# Side-chain substitutions in a minibinder against a transposase-family protein

The target is an IS204/IS1001/IS1096/IS1165 transposase zinc-finger domain-containing protein from an Acidimicrobiaceae bacterium, possibly a single domain of it. Its site comprises nonpolar strand residues, adjoining loops, and helical segments bearing several arginines.

Target sequence: MCERLVGLGDVEVLGVDDEAGAPLRVHIRRRAPRPGCVGCGGALWSDGERVVELVDLPVFGRPALLVWHKRRWRCGDCDCAAGTVTEQDPQIAPERERLTTRAGRWATRQSGRGRPHDDIAAELGCSWHPVNVSVLTFPHD

Starting binder, a three-helix design of 63 residues: MSEKEKAEKITKEVKEIAKEYKKNGYSESYSEIMDKVLKVLNKYDLSRKKKIIFAFHLMSLFA

In silico complex, binder last:
């Protein structure tokens, strides 16, 4: 049975890696319909996947990684300049960031409470830099 | 109790925990919050994998 993640949009859990002494890894894919080509509005064809790991909120005292199997597409129109597109979803994660959106929002609230970014990072199980980048991404209000 | 009924009850109970967390300005340690969530999940006949998946589903309530 596919289980829907709350607050991550329409995603499916593919599996959970629960090895002792390691972060929990929750494998997901997005269920949303295939988009149209942004260049020509035409059909897109499947072009494999790109798997990314994102720092998510901890689960039961353990660091958790969201392992997103991002779909890739190519435009079916051979004259279209758009080429290959990798799935993006700001509800899951901002482009080129290492924290999920929900982890980044949580980290931003902790930063707004005055917590040092080192402490926030330690709790998430990641280094300082991705937390700092994420806090700069989200408004504190 | 059906899986649907379990999910509905778990969601309702965890929403109350999240409501209090937000009311308190996110000041509770995240570990304490997740312990409360685990206590809710332990009330139901769920495998460890299902507890993890439910927690993962509900974590956005705390963001």
């Amino acid at each position: 049975m596919c289980e829907r993640l709350v607050g991550l949009g329409d995603v499916e859990v593919l599996g959970v890696d629960d090895e002792a002494g390691a972060p929990l890894r929750v494998h997901i894919r997005r269920r949303a319909p295939r988009p149209g080509c942004v260049g020509c509005g035409g059909a897109l064809w499947s072009d494999g996947e790109r798997v990314v790991e994102l720092v998510d909120l901890p689960v039961f005292g353990r660091p958790a990684l969201l392992v997103w199997h991002k779909r890739r597409w190519r435009c079916g129109d051979c004259d279209c300049a758009a080429g290959t597109v990798t799935e993006q979803d700001p509800q899951i994660a901002p482009e080129r960031e290492r924290l999920t959106t929900r982890a980044g929002r949580w980290a931003t609230r902790q930063s707004g409470r005055g917590r040092p970014h080192d402490d926030i990072a330690a709790e998430l199980g990641c280094s300082w830099h991705p937390v700092n980048v994420s806090v700069l991404t989200f408004p504190h209000d | 109790m059906s899986e649907k009924e379990k999910a509905e009850k778990i969601t309702k109970e965890v929403k109350e925990i999240a409501k209090e967390y937000k009311k308190n300005g996110y000041s509770e340690s995240y570990s304490e919050i997740m312990d409360k969530v685990l206590k809710v999940l332990n009330k139901y006949d769920l495998s460890r994998k299902k507890k993890i998946i439910f927690a993962f589903h509900l974590m956005s309530l705390f963001a």

All structures and outcomes are computed, and none is experimentally confirmed. Each variant is made from and compared with the baseline, the best design so far.

## The binder's first loop and the target's strands

The first variant has phenylalanine in place of both Tyr26 and Leu41, and aspartate in place of Ser27. Predicted affinity is essentially unchanged. Phe26 loses a hydrogen bond to target Arg109 but still rests against it, while Asp27 gains a salt bridge to target Arg113, perhaps in compensation. Residue 41 stays against target Phe60.

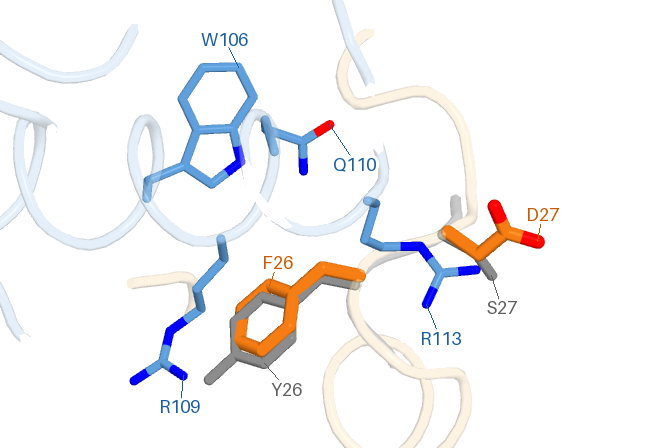
Phenylalanine and aspartate in place of Tyr26 and Ser27 near target Arg109 and Arg113, with old side chains gray, new ones orange and target residues blue. Dashes in these pictures mark polar contacts in a single prediction; some don't hold up in repeat predictions, and the text doesn't count them.

With asparagine in place of Ser31, arginine in place of Phe56 and glutamate in place of Ser60, computed binding goes down sharply. No reliable bound structure emerges. Phe56 normally occupies a pocket of target Leu8, Val26, Ile28 and Leu66, where a charge is probably costly, although its effect is not isolated.

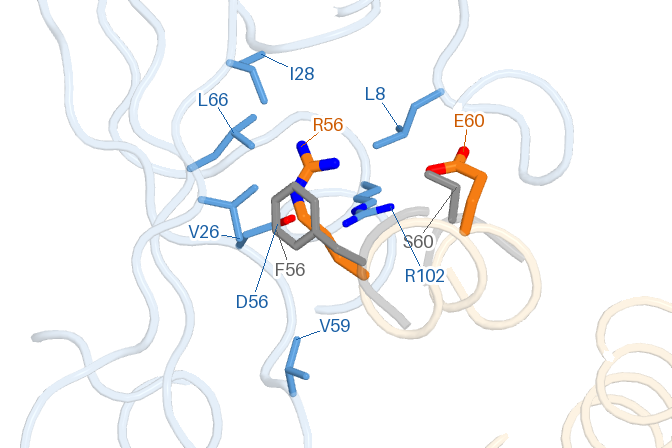
Arginine and glutamate in place of Phe56 and Ser60, with target Leu8, Val26, Leu66 and Arg102.

Tyrosine in place of Phe56, alone, is strongly disfavored by the calculation. It hydrogen-bonds to target Asp56 and leaves target Leu8 and Ile28, suggesting that the hydroxyl draws the ring from its nonpolar seat.

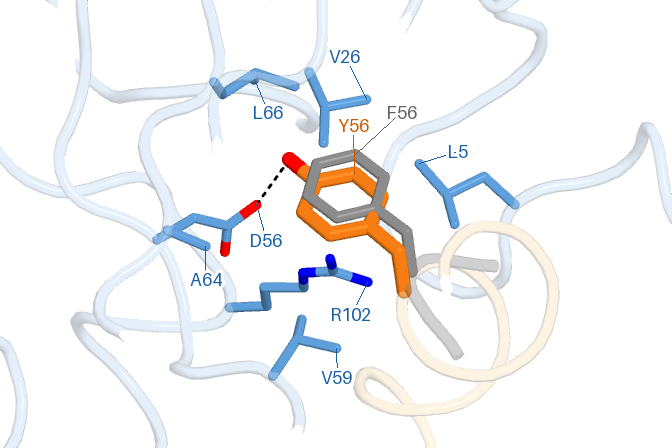
Tyrosine in place of Phe56, with target Val26, Asp56, Val59 and Leu66.

Lysine in place of both Ser27 and Asp35, with glutamate in place of Lys50, leaves computed binding about level. These positions at most graze the target, which may explain why their charges matter little here.

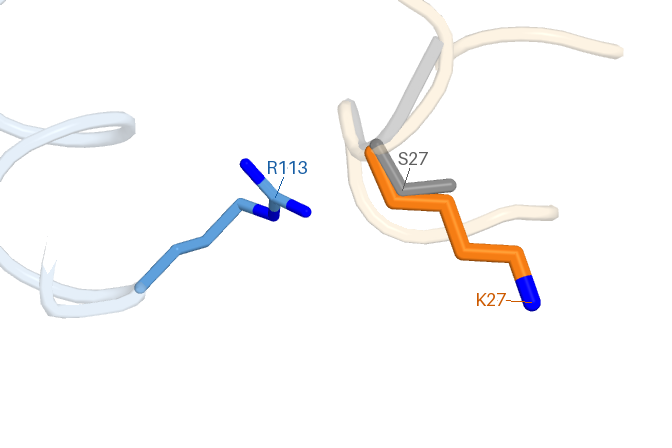
Lysine in place of Ser27, with target Arg113.

With histidine in place of Tyr26, methionine in place of Ile53 and leucine in place of Phe54, predicted affinity decreases greatly. His26 trades hydrogen bonds with target Arg109 and Gln110 for a backbone bond to target Arg113. Met53 settles against target Val13 and Val16, but binder Ile52 parts from target Val16 and Asp18, and binder Tyr21 loses its hydrogen bond to target Trp106. No single substitution can be blamed.

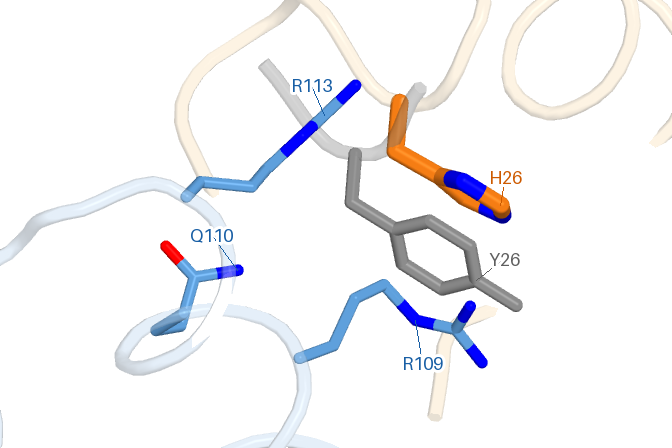
Histidine in place of Tyr26, with target Arg109, Gln110 and Arg113.

Leucine in place of Phe56 is disfavored by the calculation. Though nonpolar, it no longer reaches target Leu8, Ile28 or Leu66, so the pocket appears to need the size and shape of the ring.

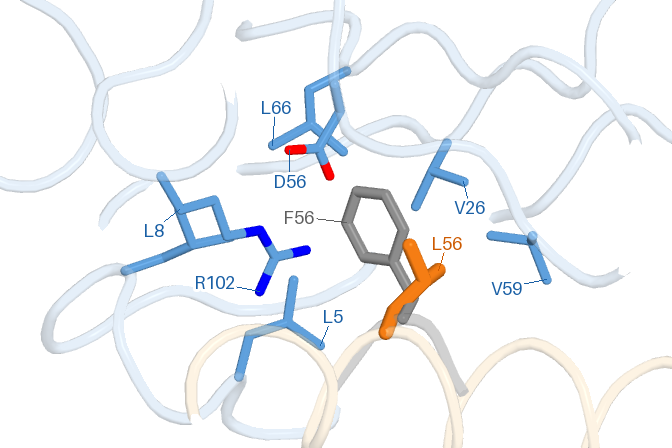
Leucine in place of Phe56, with target Leu8, Val26, Val59 and Leu66.

## The third helix and the target's Phe60 loop

Glutamate in place of Ala55 makes little difference to predicted affinity. It reaches target Val59 and hydrogen-bonds to the backbone of target Phe60, but the cost of stripping water from a carboxylate may cancel these gains.

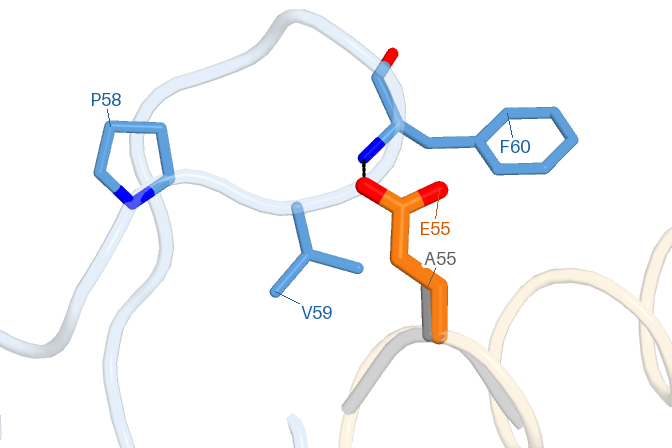
Glutamate in place of Ala55, with target Pro58, Val59 and Phe60.

For a variant with glutamate in place of Ile52, isoleucine in place of His57 and aspartate in place of Ser60, computed binding goes down steeply. The complex is too uncertain to interpret. One possible contributor is the new charge at binder position 52, which previously met target Val16, Leu24 and the acidic Asp18.

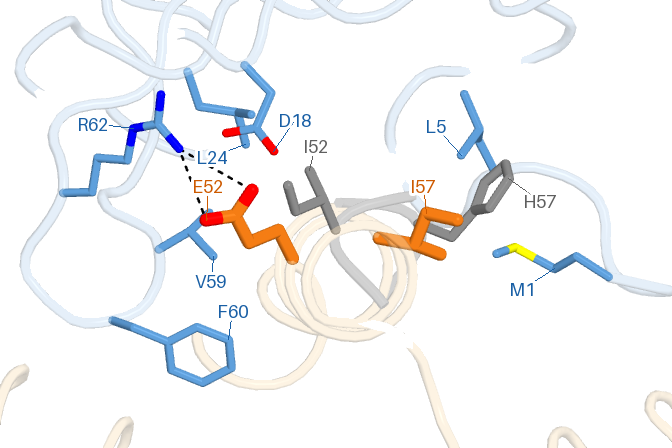
Glutamate and isoleucine in place of Ile52 and His57, with target Leu5, Asp18 and Leu24.

Serine in place of Val37, leucine in place of Phe54 and arginine in place of Ala55 together decrease predicted affinity. Arg55 lies along target Val59 and Phe60, and Ser37 meets Phe60 while binder Leu41 loses it. A positive charge may suit this nonpolar patch poorly, but the substitutions cannot be separated.

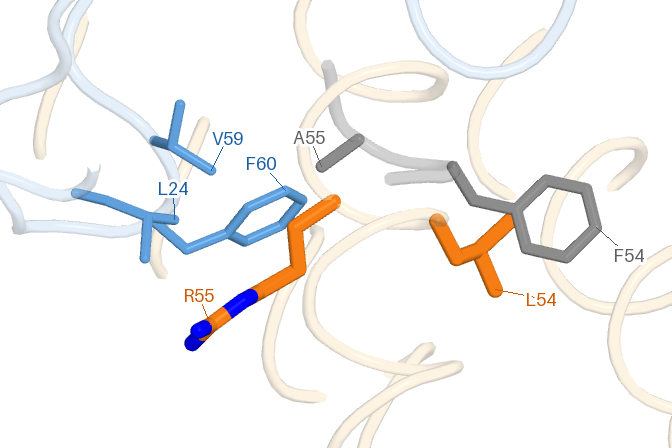
Leucine and arginine in place of Phe54 and Ala55, with target Leu24, Val59 and Phe60.

With methionine in place of Ala55, computed binding goes up, and this variant becomes the baseline. Like glutamate and arginine, methionine spans target Val59 and Phe60, whereas alanine meets only Phe60. Its advantage is plausibly that it covers the patch without burying a charge.

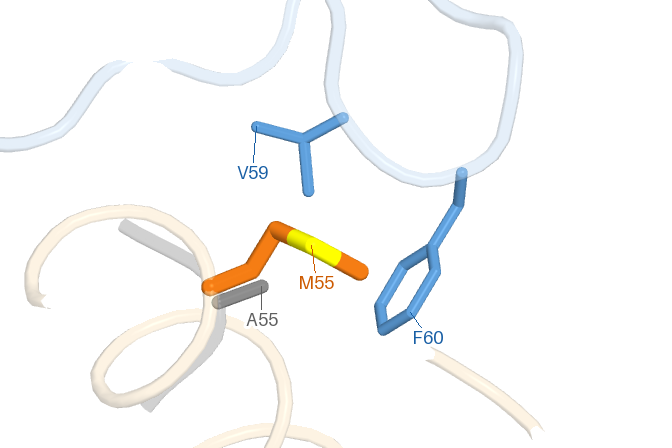
Methionine in place of Ala55, with target Val59 and Phe60.

## The target's amino terminus and arginine-rich helix

Glutamine in place of Lys50 leaves predicted affinity about the same. Its new contact with target Met1 involves a chain end, which is probably too mobile to contribute much.

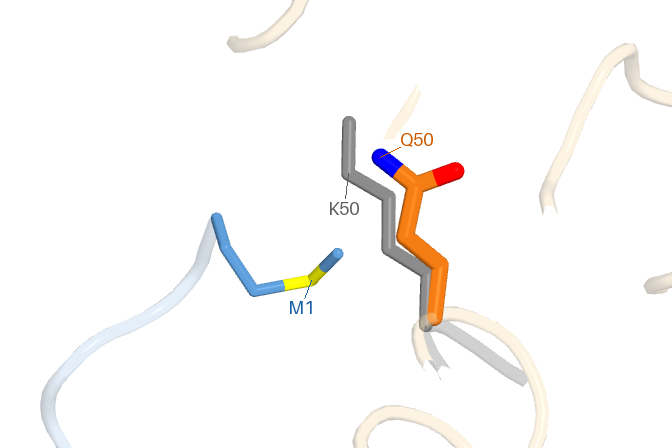
Glutamine in place of Lys50, with target Met1.

Proline in place of Ser29, leucine in place of Tyr30 and glutamate in place of Ser60 are together favored by the calculation, and all join Met55 in the baseline. Glu60 forms salt bridges with target Arg102 and Arg105, replacing serine's hydrogen bonds. Leu30 gives up a hydrogen bond to the backbone of target Pro58 but engages target Glu123, and binder Met34 now lies across target Pro58, Val59 and Phe60. The credit cannot be divided, although the result suggests that Glu60 was not the main liability when it accompanied Arg56.

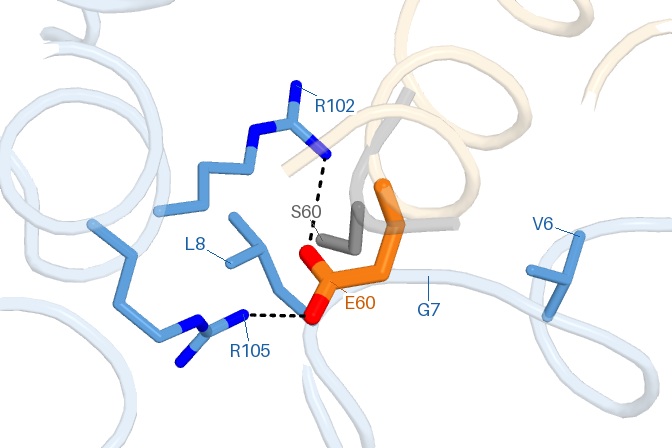
Glutamate in place of Ser60, with target Val6, Gly7, Arg102 and Arg105.

## The nonpolar pocket and its neighboring loop

With asparagine in place of both Pro29 and Phe56, and valine in place of Lys51, predicted affinity decreases sharply. Asn56 hydrogen-bonds to target Asp56 and Arg102 but retains only Val26 of the target's nonpolar lining. As with tyrosine, polar bonds seem a poor exchange for lost packing.

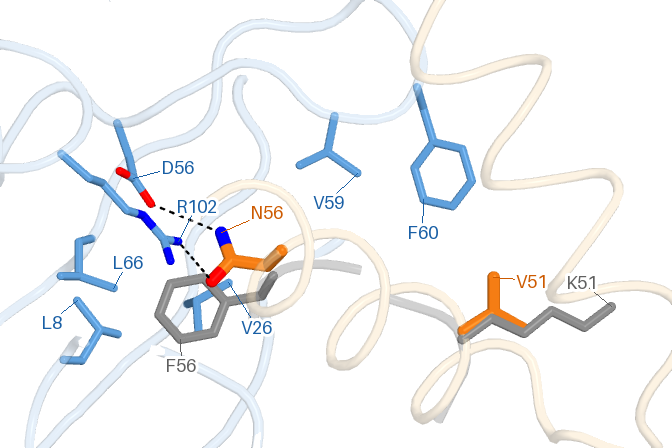
Valine and asparagine in place of Lys51 and Phe56, with target Val26, Asp56, Phe60 and Arg102.

Methionine in place of Glu8, leucine in place of Ile52 and isoleucine in place of Glu60 are jointly and strongly disfavored by the calculation. Ile60 keeps its neighbors but cannot form the salt bridges, a likely part of the loss. Met8 also leaves target Leu5, and Leu52 shifts from target Val16 toward Asp18.

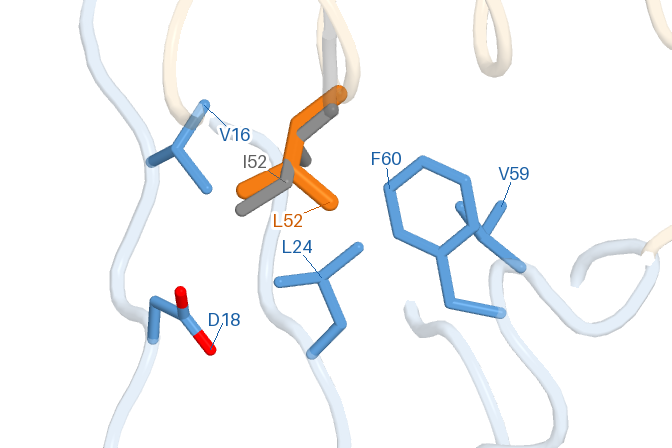
Leucine in place of Ile52, with target Val16, Asp18, Leu24 and Phe60.

With isoleucine in place of Lys51, computed binding goes down. The residue still touches target Phe60, but binder Met34 loses target Pro58, Phe60 and Gly61, as it does in the variant containing Val51. A side chain branched near the backbone may disturb how this loop sits.

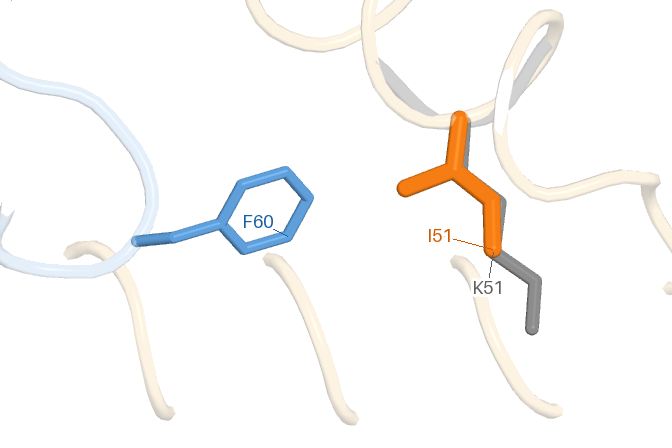
Isoleucine in place of Lys51, with target Phe60.

Lysine in place of Leu38, on the second helix, has no appreciable effect on predicted affinity. Contact with target Phe60 persists, presumably through the hydrocarbon portion of lysine.

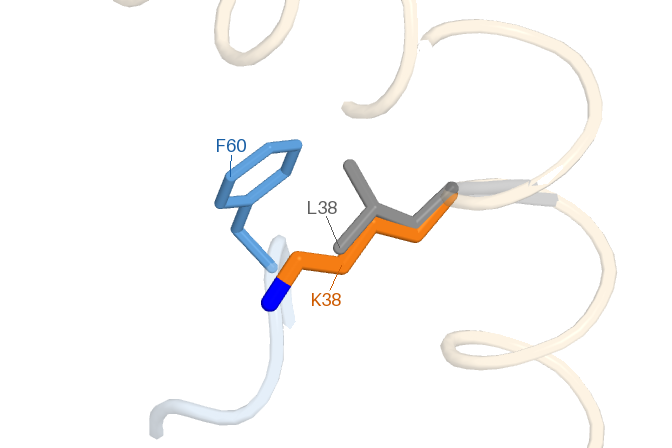
Lysine in place of Leu38, with target Phe60.

Phenylalanine in place of Met59 decreases predicted affinity. The ring keeps target Leu57 and adds target Pro58, Val59 and Arg102, but binder Met34 loses target Pro58, Val59 and Gly61. The bulkier residue appears to gain its contacts by displacing a neighbor.

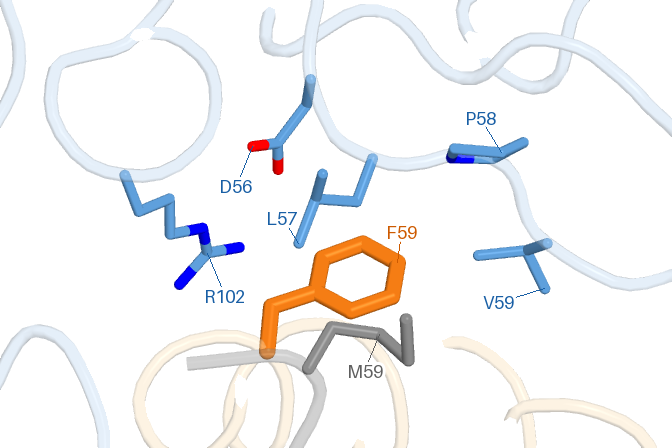
Phenylalanine in place of Met59, with target Leu57, Pro58, Val59 and Arg102.

## The interface as a whole

The best design carries proline in place of Ser29, leucine in place of Tyr30, methionine in place of Ala55 and glutamate in place of Ser60. Its computed binding is far above that of the starting design, and its interface is predicted with confidence.

Final sequence: MSEKEKAEKITKEVKEIAKEYKKNGYSEPLSEIMDKVLKVLNKYDLSRKKKIIFMFHLMELFA

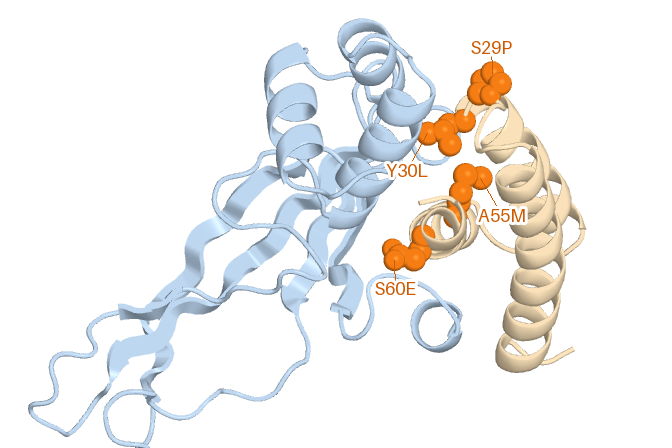
The final complex, with the target pale blue, the binder pale orange and side chains that differ from the start as orange spheres.

The predictions favor an interface carried by the binder's third helix, with phenylalanine at position 56 filling the strand pocket and a long, uncharged methionine at 55 covering target Val59 and Phe60. On evidence from combined substitutions only, they also favor glutamate at 60 facing target Arg102 and Arg105, isoleucine at 52 against the strands, and proline and leucine at 29 and 30. Position 26 appears to accept tyrosine or phenylalanine against target Arg109, while positions 27, 35, 38 and 50 tolerate changes of charge.

The predictions disfavor smaller or more polar residues at binder position 56, even when these add hydrogen bonds. They also disfavor isoleucine at 51 and phenylalanine at 59, both of which loosen binder Met34 from the target's Phe60 loop. Flexible, unbranched side chains appear to suit these two positions best.